# Nanobody variants against an OB domain-containing protein

The target is an OB domain-containing protein from Candidatus Bathyarchaeota.

Target sequence: MDSVKIGDLRPGMENVDLRVRVLRLKEPREITTYTGLEHVLVEGEVEDQTGRAVLTVWNDMIGQLEGVEVGAVAELRSCFITSFQGVIHINVGRGSEIIDPGRREEGEGGRGEDGGPEG

Starting nanobody, numbered sequentially: EVQLLESGGGEVQPGGSLRLSCAASGFTVSSYLMSWYRQAPGKQREWVSTIFRSGITLYAESVKGRFTISRDNAKNTLYLQMSSLRAEDTAVYYCAKSALSGGGRRFRLPGYWGQGTLVTVKP

In silico complex, binder last:
Amino acid sequence: MDSVKIGDLRPGMENVDLRVRVLRLKEPREITTYTGLEHVLVEGEVEDQTGRAVLTVWNDMIGQLEGVEVGAVAELRSCFITSFQGVIHINVGRGSEIIDPGRREEGEGGRGEDGGPEG
Amino acid sequence: EVQLLESGGGEVQPGGSLRLSCAASGFTVSSYLMSWYRQAPGKQREWVSTIFRSGITLYAESVKGRFTISRDNAKNTLYLQMSSLRAEDTAVYYCAKSALSGGGRRFRLPGYWGQGTLVTVKP
């Protein structure tokens, strides 16, 4: 079975896995619902061969964006899909995962990429 | 000029507690996203916790329920209260100030960080 493409996404889909190119990631935003629930999110833009969509990474999942290279292909797992004003949003929330194949995890026999403190 | 000075590291037995401090100068800590990161020998830097301008806190799953990030705006100081420490928490801990750019080459929560303070949890 082929993987899901952005062009296949419909609002309400859950547990979606797909591969996308990360085009842009914005600064984190804090929001508060009218009931007082606080959230933090990072919005971005992603694409594949079938289209573009908004990426929304919620709360603690933002930590998975650390070190992601703009322009790289990433694998998104267990996402849920919403729509706002006709624009598809791919949401990375509780239980989701962002895998950046251009950033290898260090492990047995491997070497990590460069990374260091700034400032 | 932004400066971040971490302190409070040391040796501790498993199950013990430590409080890390990060004295900041050149900016007001409450006006920025402030984070703790850690790096164990031979491993990549790992995000630990972030406190946002509004006071919202986020934690890595590996430390949730054991670590608490906070700040004292009067002292312009960021804290990390660590409890129930484990051998895998052994690392150099870095305080970090955001300078995020949505257009940068790599996404990073911190823009600036200090020299770090070593925490060693004995096996």
């Amino acid at each position: 079975m082929d993987s899901v493409k952005i062009g296949d996404l419909r609002p309400g889909m859950e547990n979606v896995d797909l591969r996308v190119r990360v085009l842009r990631l914005k600064e984190p935003r804090e929001i508060t619902t009218y009931t007082g629930l606080e959230h933090v999110l990072v919005e971005g833009e992603v694409e594949d061969q079938t289209g573009r969509a908004v990426l929304t990474v919620w709360n603690d999942m933002i930590g998975q964006l650390e070190g992601v290279e703009v322009g790289a292909v990433a694998e998104l797992r267990s996402c849920f899909i919403t729509s706002f004003q006709g624009v598809i949003h791919i949401n990375v929330g509780r239980g989701s995962e962002i895998i950046d194949p251009g950033r290898r995890e260090e492990g047995e026999g491997g070497r990590g990429e460069d990374g260091g403190p700034e400032g | 000029e932004v400066q971040l000075l971490e302190s409070g590291g040391g040796e501790v037995q498993p199950g013990g507690s430590l409080r890390l401090s990060c004295a900041a100068s050149g900016f007001t800590v409450s006006s920025y996203l402030m984070s703790w990161y850690r790096q164990a020998p031979g491993k990549q830097r790992e995000w630990v916790s972030t406190i946002f301008r509004s006071g919202i806190t986020l934690y890595a799953e590996s430390v949730k329920g054991r670590f608490t990030i906070s700040r004292d705006n009067a002292k312009n100081t960021l804290y990390l209260q660590m409890s129930s420490l484990r051998a895998e928490d052994t690392a150099v801990y870095y305080c970090a100030k955001s300078a995020l750019s949505g257009g940068g080459r790599r996404f990073r929560l911190p823009g600036y960080w200090g020299q770090g303070t070593l925490v060693t949890v004995k096996p």

All structures and changes in binding described here are computed predictions, not measurements.

## Trial 1: G103N/R106Y

The CDR3 edits G103N/R106Y are inferior by the score, so the start remains the baseline. Neither design can be placed reliably on the target, leaving no contacts to explain the difference.

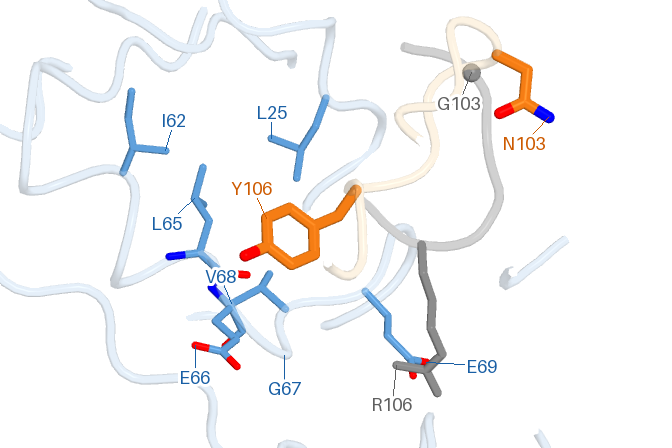
G103N/R106Y near target L25, I62 and L65 to E69, with old side chains gray, new ones orange and target residues blue. Throughout, dashed lines are the polar contacts of just the one model drawn; the discussion ignores those that don't recur across predictions.

## Trial 2: P110T

With P110T in CDR3, the modelled interface improves, and this variant becomes the baseline. The nanobody now has a credible placement, although T110 makes no consistent target contact. Removing proline's ring may free the loop to adopt a suitable shape.

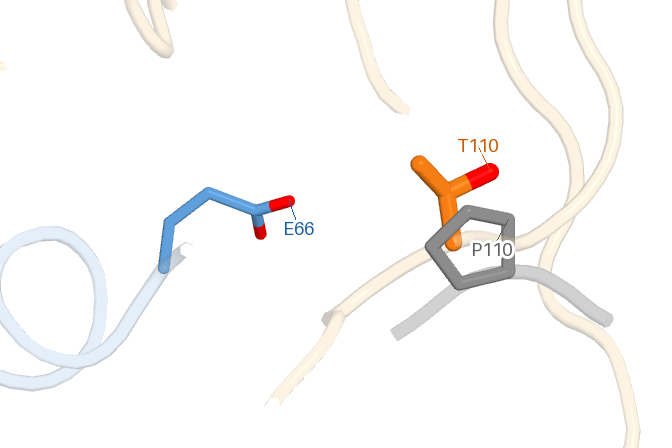
P110T beside target E66.

## Trial 3: Y59H/Y112T

Y59H in CDR2 and Y112T in CDR3 are together predicted to diminish binding and are dropped. The backbone hydrogen bond from Y59 to target D60 dwindles to a marginal contact, while position 112 grazes target G112 instead of E113. Because histidine has the same backbone, the lost bond probably reflects an accompanying shift of the nanobody.

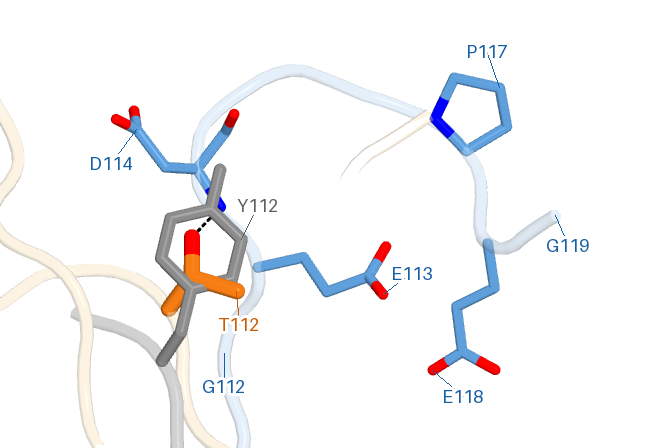
Y112T near target G112, E113 and D114.

## Trial 4: R106H/G111Y

The modelled interface deteriorates sharply with R106H/G111Y in CDR3. Baseline R106 forms a salt bridge with target E69 and hydrogen bonds to the backbone of target G67 and G102, whereas G111 only brushes target E113. The variant has no reliable placement, and either edit could be responsible.

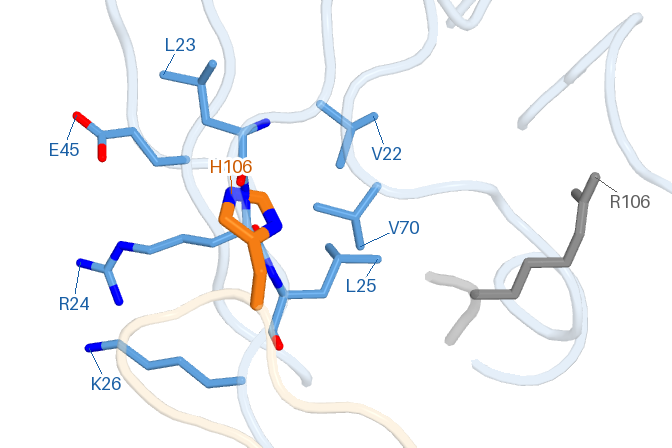
R106H overlaid on the earlier pose, near target V22 to K26, E45 and V70.

## Trial 5: G111N

G111N alone is far inferior by the score. Glycine's faint contact with target E113 hardly explains why the variant no longer docks convincingly. CDR3 may need glycine's small size or backbone freedom here.

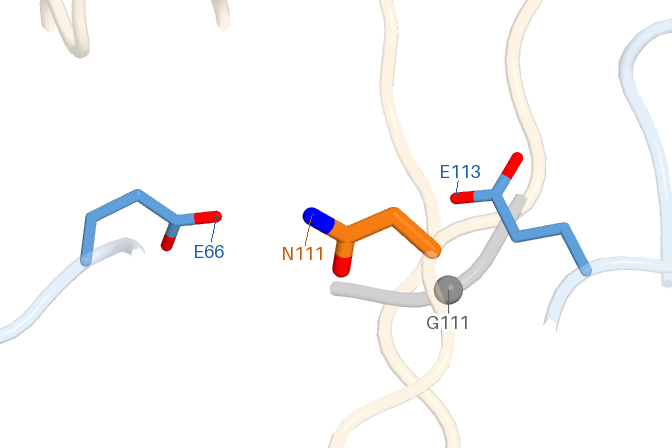
G111N overlaid on the earlier pose, with target E66 and E113.

## Trial 6: S54K/Y112Q

S54K/Y112Q is predicted to diminish binding greatly. In CDR2, S54 hydrogen-bonds to target E30 through both backbone and side chain, while Y112 scarcely reaches target E113. The variant's placement is uncertain. Lysine may be too long to replace serine despite its complementary charge, although that edit is not isolated.

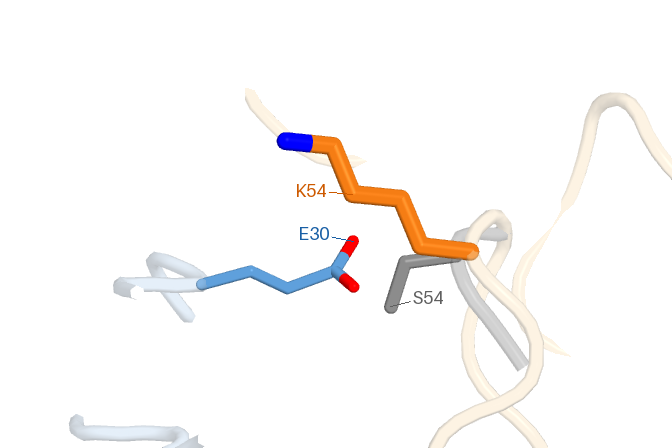
S54K overlaid on the earlier pose, beside target E30.

## Trial 7: R105D/G111K

With R105D/G111K in CDR3, the modelled interface deteriorates severely. R105 has a salt bridge to target E69 and a backbone hydrogen bond with target V70, whereas the variant yields no dependable complex. Aspartate would be expected to repel that glutamate, but losing G111 might be enough in itself.

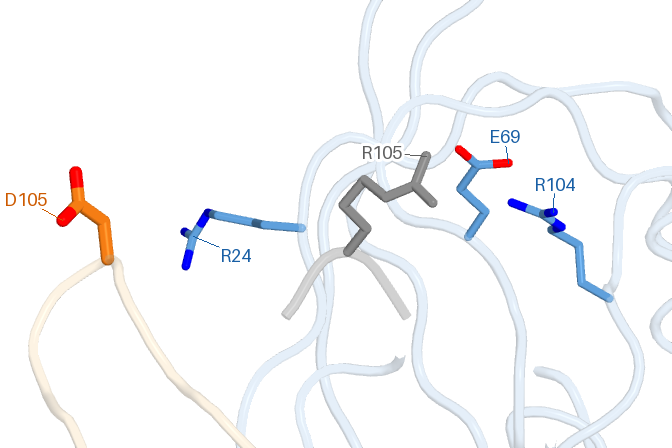
R105D overlaid on the earlier pose, with target R24, E69 and R104.

## Trial 8: F107H/L109K

The CDR3 pair F107H/L109K is far inferior by the score, so the baseline still carries only P110T. F107 rests against target L25, V42 and L65, and L109 against target I62, while their backbones hydrogen-bond along target E66 to V68. Polar replacements plausibly suit this hydrophobic patch poorly, and the variant cannot be placed with confidence.

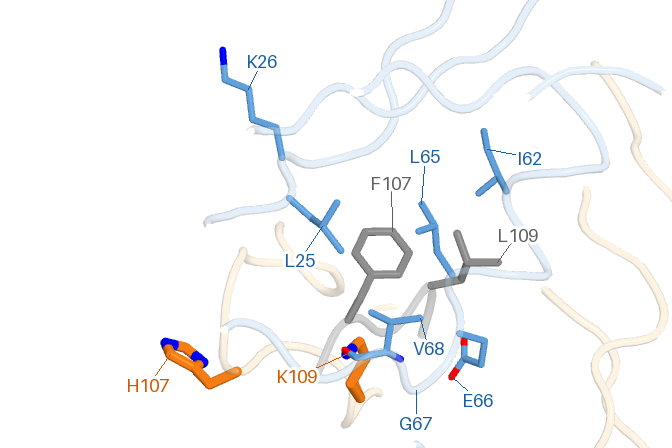
F107H/L109K overlaid on the earlier pose, near target L25, I62 and L65 to V68.

## Trial 9: R106G/Y112K

R106G/Y112K is predicted to boost binding, and both edits enter the baseline. Position 106 gives up its salt bridge to target E69 and its hydrogen bonds, but escapes the like charge of target R104. G106 only skims target L25 and V70, and K112 has no persistent partner.

The nanobody repositions, forming salt bridges from R45 to target E66 and from R53 to target E27, while Y37 loses its hydrogen bond to target E66. This trial alone cannot apportion the gain between the edits.

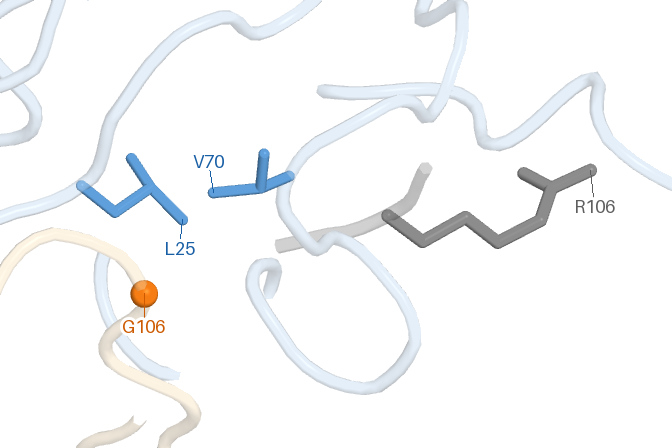
R106G near target L25 and V70, with the old binder overlaid on the new pose.

## Trial 10: R105Y/T110H

R105Y/T110H makes the modelled interface deteriorate greatly. In this baseline, R105 lies against target R24 and pairs its backbone with target L25, while T110 contacts target E66. The variant has no trustworthy placement, perhaps because the loop cannot accommodate one or both rings.

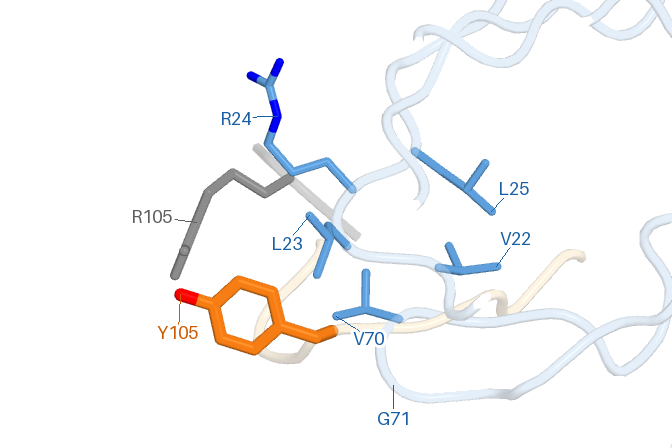
R105Y overlaid on the earlier pose, near target R24, L25 and V70.

## Trial 11: G106R

Restoring arginine with G106R is inferior by the score, and G106 stays. R106 regains its salt bridge to target E69 and its hydrogen bond to target G67. However, the nanobody moves, separating R53 from target E27, W47 from target D60 and L58 from target V40. These losses may outweigh the local gains.

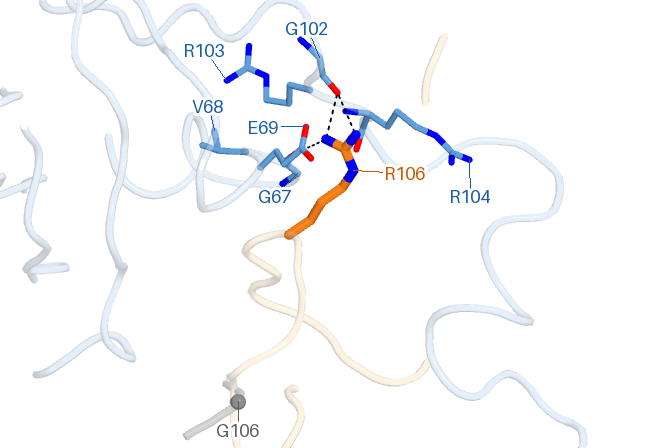
G106R near target G67 to E69 and R104, with the old binder overlaid on the new pose.

## Trial 12: L100I

L100I in CDR3 is essentially level by the score and is not retained. Both isomers lie against target E27, and F107 gains contact with target V42. The side chain's branching appears to matter little here.

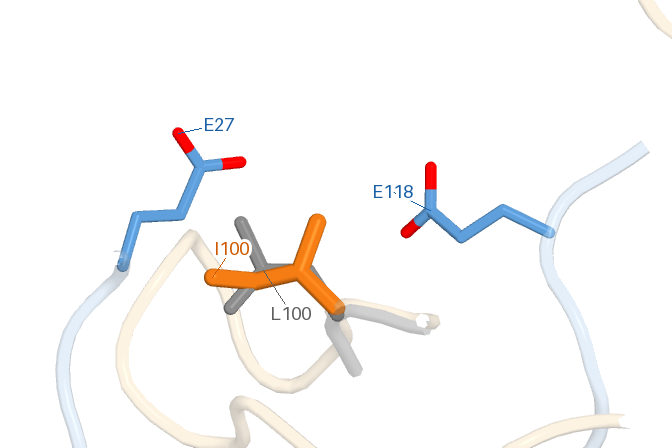
L100I near target E27 and E118, with the old binder overlaid on the new pose.

## Trial 13: K112Y

The reversion K112Y is predicted to diminish binding substantially. The nanobody shifts, but neither residue holds a target contact, so no direct interaction explains the result. Lysine is clearly preferred in this background, possibly through loop shape or long-range attraction to the acidic target surface.

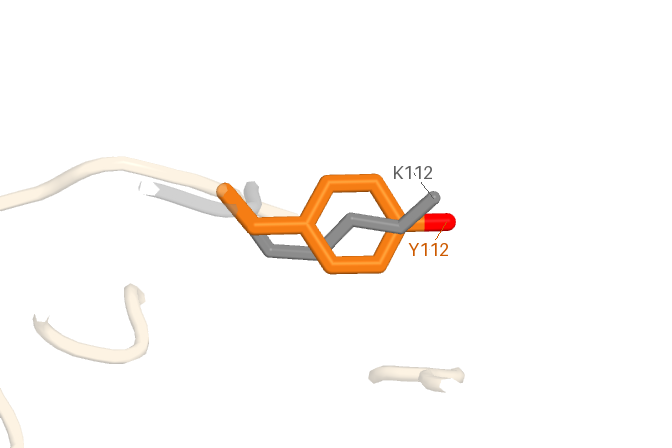
K112Y with the old binder overlaid on the new pose and no target residue near enough to draw.

## Trial 14: R53T/L100F

R53T in CDR2 with L100F in CDR3 is far inferior by the score. T53 hydrogen-bonds to target E30 in place of arginine's salt bridge to target E27, and F100 extends its packing from target E27 to K26 and P28. As the nanobody moves, R45 also loses its salt bridge to target E66. The added packing apparently fails to offset the lost charge pairs.

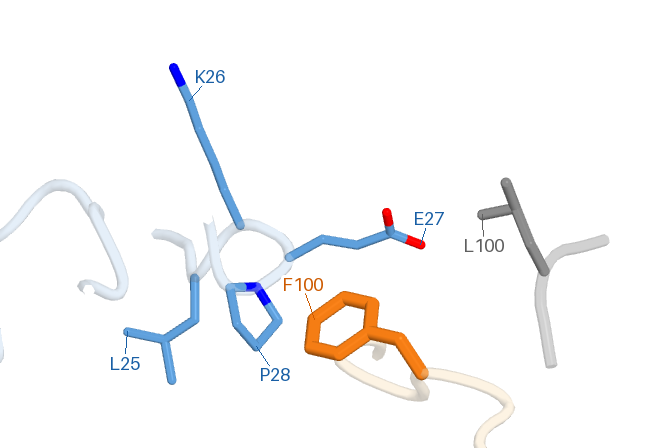
L100F near target L25 to P28, with the old binder overlaid on the new pose.

## Trial 15: F52T/R53S

The modelled interface deteriorates markedly with F52T/R53S in CDR2. F52 covers target P28 and V40, and R53 pairs with target E27. Short hydroxyl side chains probably cannot fill these roles, and no convincing complex emerges.

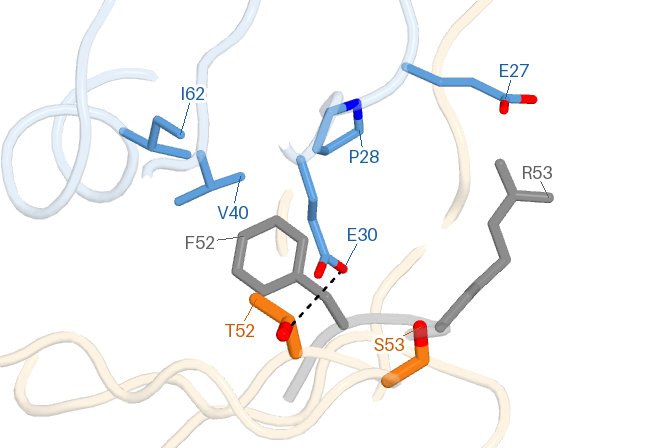
F52T/R53S near target E27, P28, E30 and V40.

## Trial 16: G106R/T110G

G106R/T110G is superior by the score and becomes the baseline. R106 again bonds to target G67 and E69, despite the nearby positive charge of target R104, while G110 keeps only a trace of threonine's contact with target E66. The nanobody shifts, bringing Y37 and W47 to target E66 and giving up the R45 and R53 salt bridges.

This variant differs from that of trial 11 only by T110G, so that edit makes the difference when arginine is present. Glycine may let CDR3 settle into this arrangement with less strain.

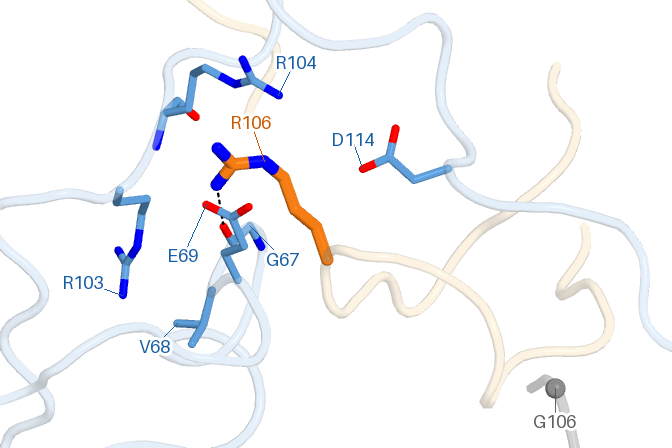
G106R near target G67 to E69 and R104, with the old binder overlaid on the new pose.

## Trial 17: L100Y/F107N

L100Y/F107N is predicted to diminish binding severely. L100 hardly meets target E27, whereas F107 nestles among target L25, V42, I62 and L65. Losing that ring is the likelier reason the variant lacks a reliable placement, though the edits are not separated.

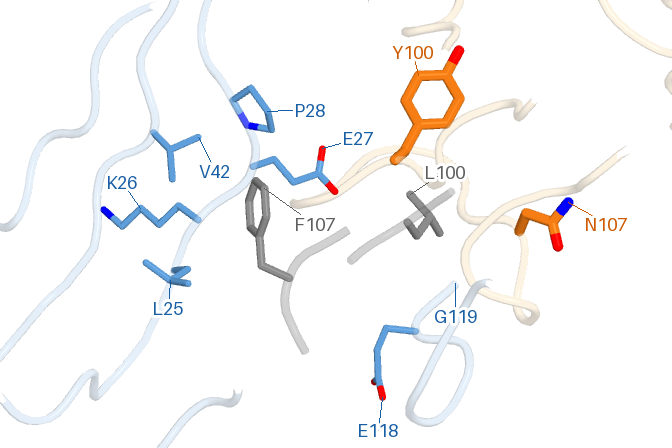
L100Y/F107N overlaid on the earlier pose, near target L25 to P28 and V42.

## Trial 18: F52Y/F107V

F52Y/F107V is far inferior by the score, leaving the baseline unchanged. The variant's position on the target is unresolved. Valine may be too small for the patch that F107 fills, or the added hydroxyl may disturb the packing of F52 against target P28, E30 and V40.

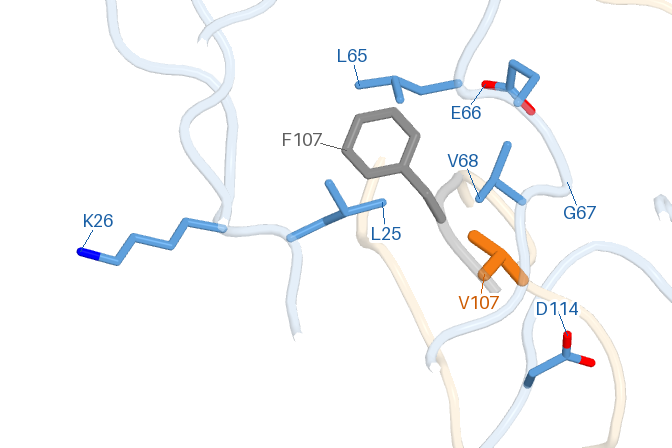
F107V overlaid on the earlier pose, near target L25 and L65 to V68.

## The overall best design

The variant from trial 16 ranks highest. It differs from the start by P110G/Y112K and is far superior by the score, with a moderately confident predicted interface.

Final sequence: EVQLLESGGGEVQPGGSLRLSCAASGFTVSSYLMSWYRQAPGKQREWVSTIFRSGITLYAESVKGRFTISRDNAKNTLYLQMSSLRAEDTAVYYCAKSALSGGGRRFRLGGKWGQGTLVTVKP

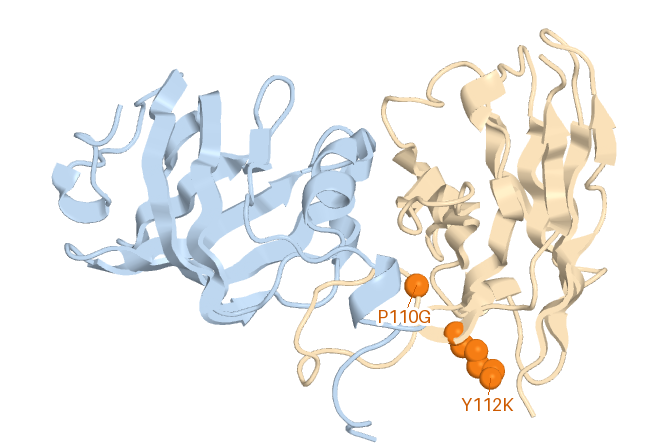
The final complex, with the target pale blue, the binder pale orange and side chains that differ from the start as orange spheres.

## What this target wants from a binder

The predictions favor a CDR3 that fills a hydrophobic patch and hydrogen-bonds along the adjoining target loop, E66 to V70. F107 supplies a large nonpolar ring for target L25, V42, I62 and L65, and L109 adds aliphatic packing against target I62. R105 and R106 offer positive charge to target E69, although glycine is preferred at 106 when threonine occupies 110. Glycines at 110 and 111 and lysine at 112 are favored despite little direct contact.

In CDR2, the final model places aromatic F52 and aliphatic I56 and L58 around target V40, with the small, polar S54 bonding to target E30. Framework residues Y37 and W47 meet target E66, and K64 forms a salt bridge with target D60.

The predictions disfavor proline at 110, replacing G111 and restoring tyrosine at 112. Every variant that replaces F52, R53, S54, R105, F107 or L109 also fares far worse, though that evidence comes only from paired edits.